Q: What is the target, and where does the binder sit?

A: The target is known simply as a conserved protein. The site includes strands carrying Ile54, Ile56 and Gln63 to Thr65, the loop from Lys59 to Ile62, helical residues such as Gln50, Met67, Tyr114 and Asn118, and an acidic stretch following Tyr123. All structures and binding outcomes discussed here are computed, not measured.

Q: The target sequence is: MNTVEKLLALDAGRLEMPNKEVTLKLGKLGGAKVTFLCKAVSPEKMAKIQDNLIEISKKGNIQGTNMGKNKVLTVMEGCSDTFRNKDLLEHFNAPTPKELINKLLLAGEIDELYNTINELNGYEQDEEEEEEIKNL

The starting three-helix minibinder is: MDEEEKKQIEIFKQIIQEVKNDEHMLKVVERQIDSWIRETEKEIRDLENSGDGDDEEIKELKKRVKLYRKQLKMLEKAIKKREKRKRRRRR

Here is the predicted structure of the unmutated complex.
């Protein structure tokens, strides 16, 4: 069976974005447990987020990365039901979802949501690689 | 290599360290550099074919492409090292 034939045999009604709940103990809120619904982000939105990953000068010199902004934008899109909620924006006095994320979360908490969303997107991640290199 | 080139290589080493654990990010950087090489080589060809290009401008563009290719090699080595670690885990 070729690829087209295999795909035609699959039920189109089963097409859904992967999702996962993540519970964090929020350091800025005294360890309060909060559960975030994370969803995969479409390839189109991820491409737009990634367009500005590398900072380049007018002379064409690579200057650095916008990795921190990339992570925040990924979390914003993957947890949009939470961070675009207008009542939460008002409650925490955050004018934008990006500012809410930075107000509410520590860097390591942003990383945890970011890594979860990347897993849901189907991207491979390196875990424990340094522990596997050496045991002597 | 001159001091500016050495500085650019050191900056790029730091960029690789920031993204090396995310395979998709390594590939994004690779595609961006490939695109910049192609765009710059096209610019060189256009200037050479027109006959109006300043020799110093063309020389600087060629130097830029050489730097991009060195950076691309560094990135490809990082990608291969990551793939090698993945194979060891599977065995």
């Amino acid at each position: 069976m070729n690829t087209v034939e295999k795909l035609l045999a699959l039920d189109a009604g089963r097409l859904e974005m992967p999702n996962k709940e993540v519970t964090l103990k929020l350091g800025k809120l005294g360890g309060a447990k909060v559960t975030f619904l994370c969803k995969a982000v479409s390839p189109e939105k991820m491409a737009k987020i990634q367009d500005n990953l590398i900072e380049i000068s007018k002379k064409g010199n690579i200057q650095g990365t916008n990795m921190g902004k990339n992570k925040v934008l990924t979390v914003m899109e993957g947890c949009s039901d939470t961070f675009r909620n207008k009542d939460l924006l008002e409650h925490f006095n955050a004018p934008t979802p990006k500012e809410l994320i930075n107000k509410l979360l520590l860097a390591g908490e942003i990383d945890e949501l970011y890594n979860t969303i990347n897993e849901l997107n189907g991207y491979e991640q390196d875990e424990e690689e340094e522990e596997e290199i050496k045991n002597l | 290599m001159d001091e500016e080139e050495k500085k650019q290589i050191e900056i790029f080493k730091q960029i690789i360290q920031e993204v090396k654990n995310d395979e998709h990010m390594l590939k994004v950087v690779e595609r961006q550099i490939d695109s910049w090489i192609r765009e710059t080589e096209k610019e060189i060809r256009d200037l050479e074919n027109s006959g109006d290009g300043d020799d110093e401008e063309i020389k600087e563009l060629k130097k830029r492409v050489k730097l991009y290719r060195k950076q691309l090699k560094m990135l490809e080595k990082a990608i291969k090292k990551r793939e090698k670690r993945k194979r060891r885990r599977r065995r």

The first trial puts histidine in place of the binder's Glu18 and glutamine in place of Arg64. What happens?

A: Glu18 hydrogen-bonds to target Thr65, while Arg64 bonds to the backbone of target Lys59 and rests on Gly60. The pair is predicted to impair binding. His18 lies against target Met67, and Gln64 only grazes the loop. Losing either hydrogen bond could be responsible, so the starting design remains the current lead.

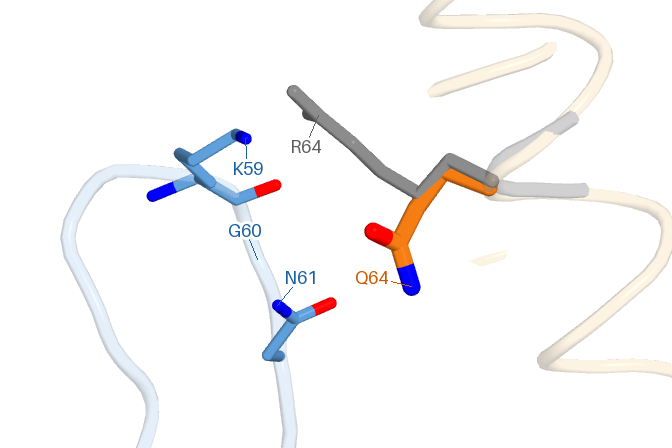
Glutamine in place of Arg64 near target Lys59, Gly60 and Asn61, with the old side chain gray, the new one orange and target residues blue. Only one of the repeated predictions is pictured each time, with dashes for its possible hydrogen bonds; a bond that most other predictions lack is treated as absent in the text.

Q: What about glutamine in place of the binder's Arg91?

A: This terminal residue has no lasting contact with the target. The mutation is predicted to be neutral and is not kept. Glutamine makes no steady contact either, which probably explains it.

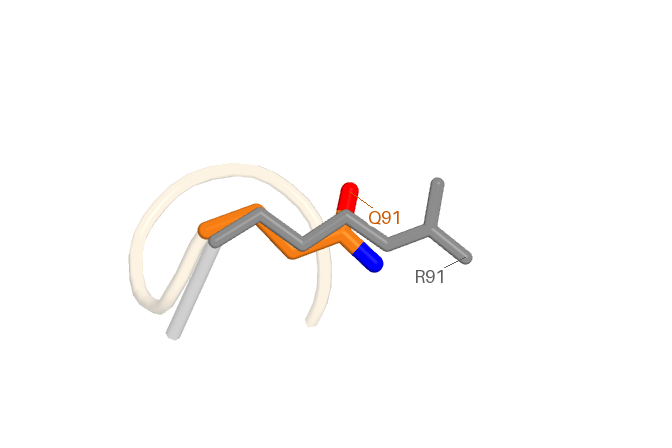
Glutamine in place of Arg91, with no target residue near enough to draw.

Q: And tyrosine in place of Ile33, in the binder's second helix?

A: Ile33 sits against target Ile62. The variant is a poorer predicted binder. Tyrosine only brushes target Ile54 and Ile62, and the first helix rearranges its contacts, losing Glu18's bond to Thr65. The ring may be too bulky here.

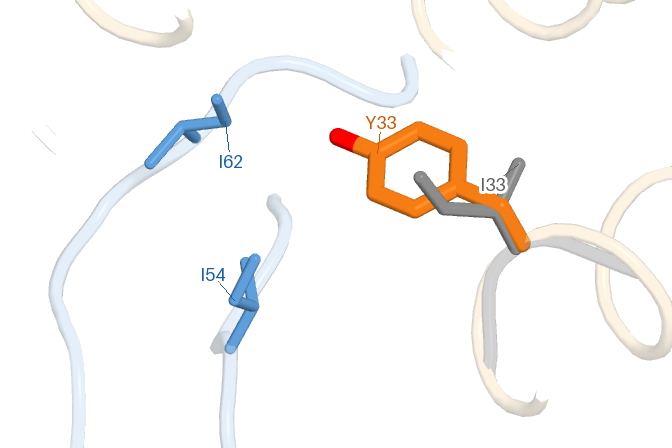
Tyrosine in place of Ile33 near target Ile54 and Ile62, with the old binder overlaid on the new pose.

Q: How does the binder fare with lysine in place of Glu18 and glutamate in place of Arg89?

A: Glu18 bonds to target Thr65, and Arg89 skims target Asp126 and Glu127. Together the mutations are predicted to be deleterious. Lys18 loses the bond, and Glu89 finds no steady partner. Both replacements of Glu18 suggest that its bond matters, though adding negative charge near the acidic stretch could also hurt.

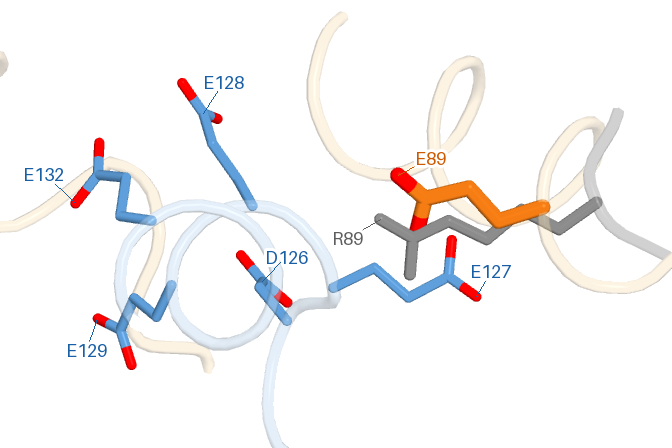
Glutamate in place of Arg89 near target Asp126 to Glu129.

Q: Suppose the binder takes phenylalanine in place of Gln32 and methionine in place of Ile33?

A: Gln32 bonds to the backbone of target Gln50 and touches Ile54; Ile33 meets Ile62. The pair is predicted to be tolerated, but is not adopted. Phe32 covers target Asp51 and Ile54, perhaps offsetting the lost bond, while flexible Met33 preserves the Ile62 contact.

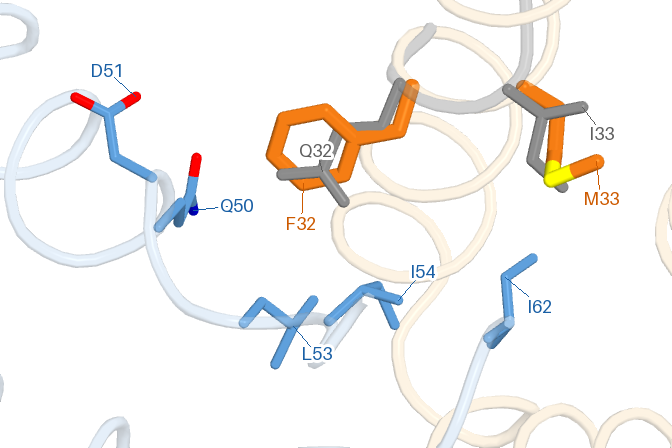
Phenylalanine in place of Gln32 and methionine in place of Ile33, near target Gln50, Asp51, Ile54 and Ile62.

Q: What follows from tryptophan in place of Met25 and leucine in place of Val28?

A: In the binder's second helix, Met25 contacts target Leu53 and Met67, and Val28 contacts Gln50 and Leu53. This combination is predicted to be damaging. Both replacements keep those partners, and Trp25 also reaches target Asn70 and bonds to Tyr114. The contacts do not explain the result, though two larger side chains might crowd the patch.

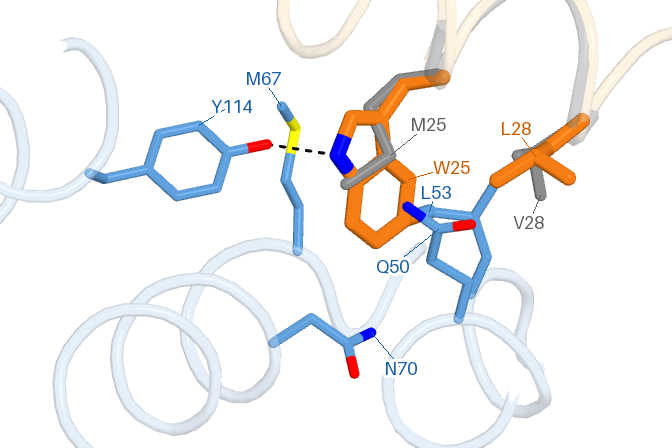
Tryptophan in place of Met25 and leucine in place of Val28, near target Gln50, Leu53, Met67, Asn70 and Tyr114.

Q: Does arginine in place of the binder's Ser35 matter?

A: Ser35 has no regular partner on the target. Predicted binding is essentially unchanged, and serine stays. Even the longer arginine forms no lasting contact.

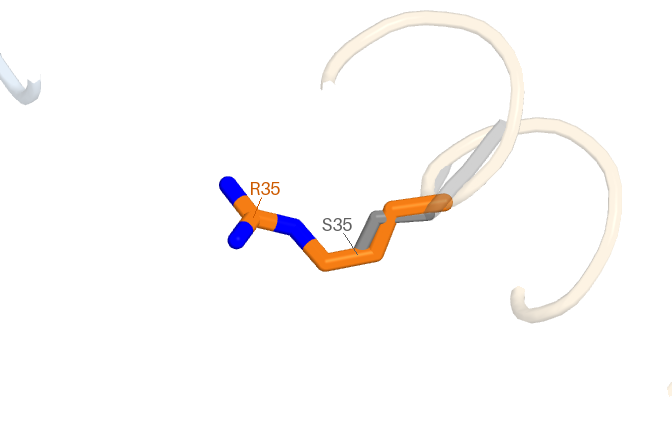
Arginine in place of Ser35, with no target residue within drawing range.

Q: What of leucine in place of the binder's Ile11, with lysine in place of Arg89?

A: Ile11 leans on target Gln63, and Arg89 lightly touches the acidic stretch. The pair is predicted to be neutral and is set aside. Leu11 just reaches target Ile62, and Lys89 has no steady partner. Glu18's bond to Thr65 disappears while binder Gln8 gains one to the Ile62 backbone, so losses and gains may cancel.

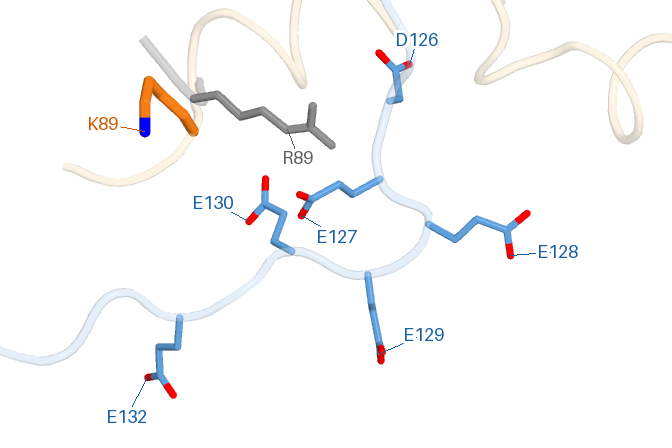
Lysine in place of Arg89 near target Asp126 to Glu130.

Q: And glutamine in place of Asp22, in the loop between the binder's first two helices?

A: Asp22 makes only glancing contact with target Met67, Tyr114 and Asn118. The mutation is predicted to improve binding, and this design becomes the current lead. Gln22 hydrogen-bonds to both Tyr114 and Asn118, and binder Gln8 bonds to the target's Ile62 backbone. Glutamine is longer and can donate as well as accept hydrogen bonds, which likely suits these partners. Shedding a negative charge near the acidic stretch may also help.

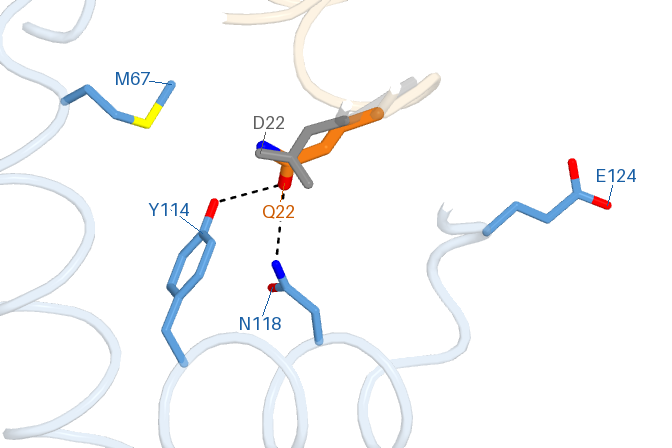
Glutamine in place of Asp22 near target Met67, Tyr114, Asn118 and Glu124.

Q: What does glutamine in place of Ile15 do to the current lead?

A: Ile15, in the first helix, nestles against target Ile54, Gly64 and Thr65. The variant is a far poorer predicted binder. No reliable bound arrangement emerges, so new contacts cannot be described. A polar amide is probably costly to bury in this hydrophobic spot.

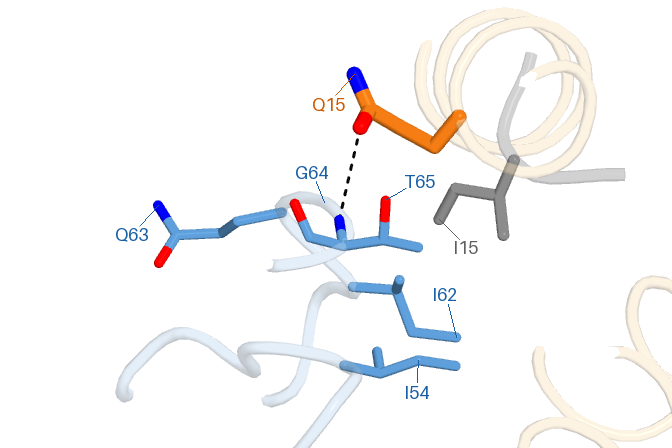
Glutamine in place of Ile15 near target Ile54 and Ile62 to Thr65.

Q: What about methionine in place of both Ile15 and Arg64 in the binder?

A: Ile15 has those same strand contacts, and Arg64 holds the target's Lys59 backbone and touches Gly60. The pair is predicted to impair binding. Met15 contacts target Ile62, Gly64 and Thr65, but no longer Ile54. Met64 retains Gly60 without the hydrogen bond, and binder Gln8 loses its backbone bond too. Either mutation could be the cause.

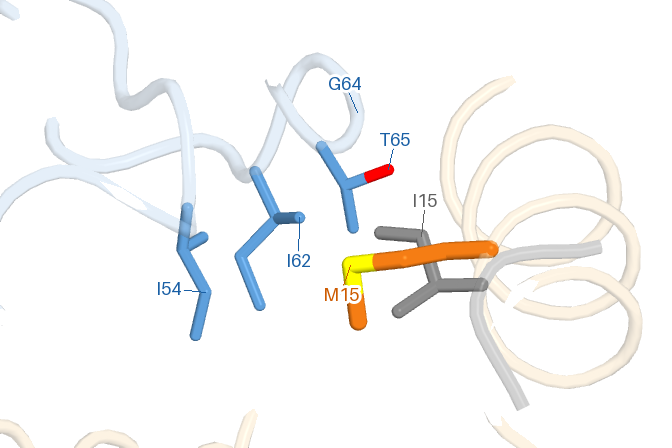
Methionine in place of Ile15 near target Ile54, Ile62, Gly64 and Thr65.

Q: And valine in place of the binder's Ile11?

A: Ile11 rests on target Gln63. Valine is predicted to be tolerated, though it is not retained. It keeps that contact, suggesting that a smaller branched side chain suffices. Gln22's bond to target Asn118 and Gln32's bonds to the target backbone drop out with no evident cost.

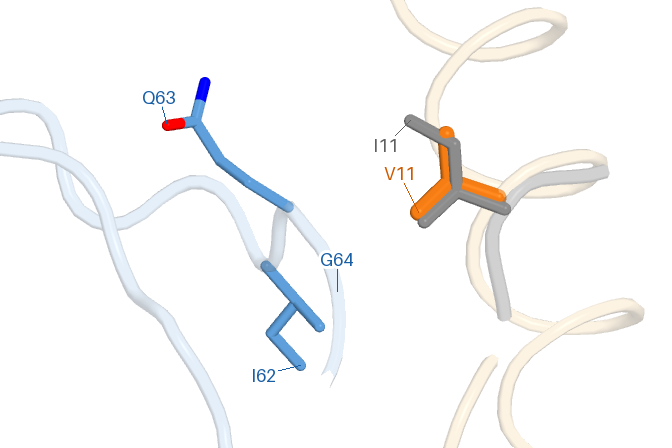
Valine in place of Ile11 near target Ile62, Gln63 and Gly64.

Q: What comes of glutamate in place of Lys86, in the binder's third helix?

A: Lys86 forms a salt bridge with target Glu124. The charge reversal is predicted to be neutral and is not carried forward. Glu86 lies against target Asp126 despite their like charges. The contacts leave this unexplained, although the acidic stretch may be flexible enough to adjust.

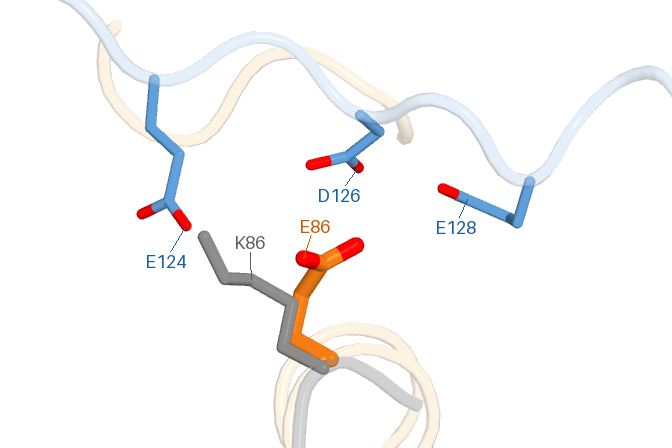
Glutamate in place of Lys86 near target Glu124, Asp126 and Glu128.

Q: How about arginine in place of the binder's Lys20?

A: This loop residue skirts target Asp126 and Glu131. Predicted binding stays about level, so lysine remains. Arginine keeps the charge and only grazes Asp126, so little seems to change.

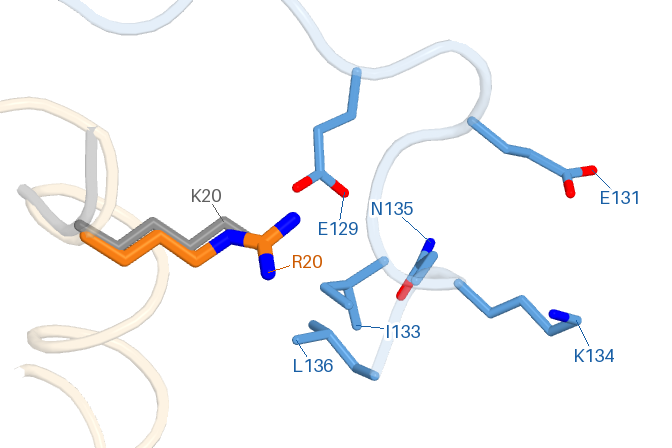
Arginine in place of Lys20 near target Glu129, Glu131 and Ile133 to Leu136.

Q: And tryptophan in place of the binder's Gln32?

A: In the current lead, Gln32 bonds to the backbone of target Gln50 and Asp51 and touches Ile54. Tryptophan is predicted to be deleterious. It contacts only Asp51, and binder Ile33 loses target Ile62. Since those bonds have been lost before without harm, the large ring disturbing nearby packing is the likelier reason.

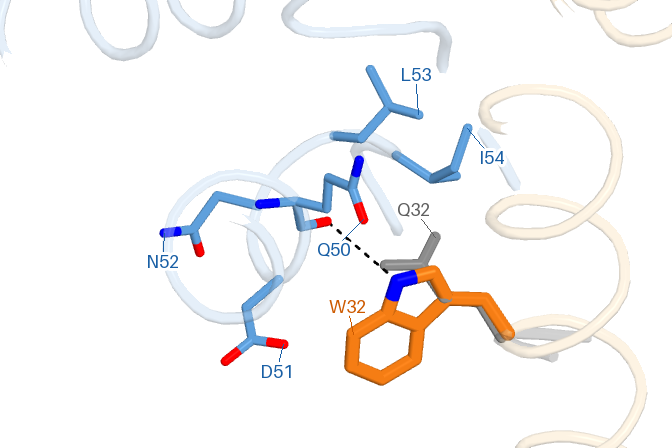
Tryptophan in place of Gln32 near target Gln50 to Ile54.

Q: What happens with leucine in place of the binder's Met25 and arginine in place of Gln32?

A: Met25 lies on target Leu53 and Met67, while Gln32 has its backbone bonds and Ile54 contact. The pair is predicted to be beneficial, and both mutations enter the current lead. Leu25 keeps the same partners, and Arg32 only brushes target Asp51. Leucine may fit more snugly, or arginine may complement the target's negative charge, but the contacts show no clear gain and neither mutation is tested alone.

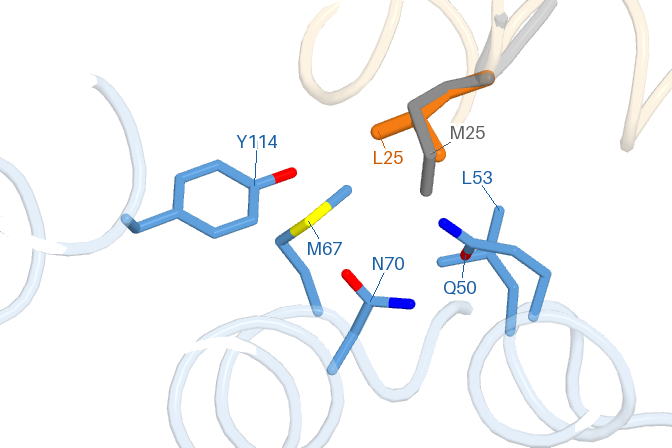
Leucine in place of Met25 near target Gln50, Leu53, Met67 and Tyr114.

Q: And leucine in place of the binder's Val19, with lysine in place of Arg89?

A: Val19 scarcely reaches target Met67, and Arg89 now forms a salt bridge with target Glu129. The pair is predicted to be neutral and is not kept. Leu19 settles on Met67, but Lys89 loses the bridge, and binder Arg85 loses its own to Asp126. Added packing may balance the lost charge pairs.

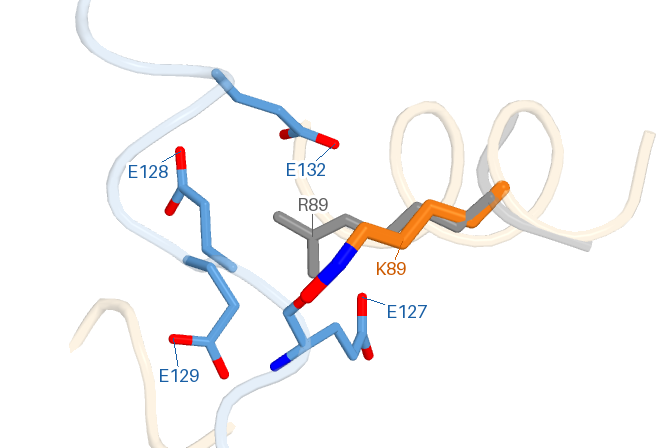
Lysine in place of Arg89 near target Glu127, Glu128, Glu129 and Glu132.

Q: Which design is best overall?

A: It has glutamine in place of Asp22, leucine in place of Met25 and arginine in place of Gln32. It is a far better predicted binder than the start, with a confidently modelled interface.

Its sequence is: MDEEEKKQIEIFKQIIQEVKNQEHLLKVVERRIDSWIRETEKEIRDLENSGDGDDEEIKELKKRVKLYRKQLKMLEKAIKKREKRKRRRRR

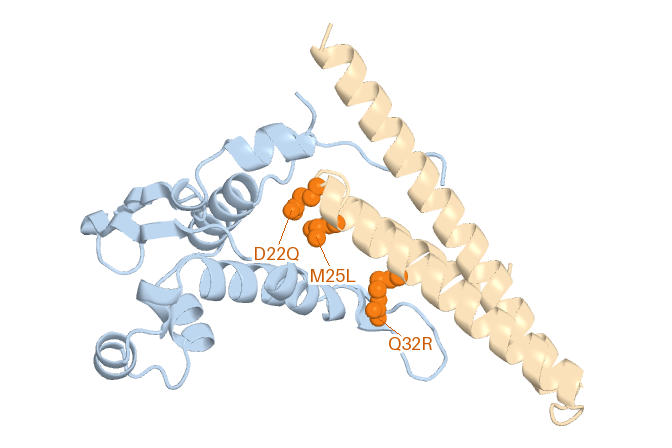
The whole final complex, with the target pale blue, the binder pale orange and side chains that differ from the start as orange spheres.

Q: What does this target want from a binder?

A: The predictions favor a closely fitted hydrophobic core. Binder Ile15 meets target Gly64 and Thr65, Leu25 and Val28 cover Leu53, and Phe12, Val29, Ile33 and Trp36 gather around Ile54 and Ile62. Some of these positions are never mutated, so their role rests on modelled contacts alone.

Around that core, the predictions favor polar side chains that reach their partners: binder Gln22 for target Tyr114 and Asn118, and probably Glu18 for Thr65 and Arg64 for the Lys59 backbone. Arg32 is supported only together with Leu25. Binder Arg82, Arg85 and Arg89 pair with the acidic stretch, though the neutral results for Lys86 and Lys89 variants suggest that individual salt bridges there count for less.

The predictions disfavor polar glutamine at binder position 15 most strongly, and also tyrosine at 33, tryptophan at 32, and the joint enlargement of 25 and 28. Here a close fit appears to matter more than extra bulk.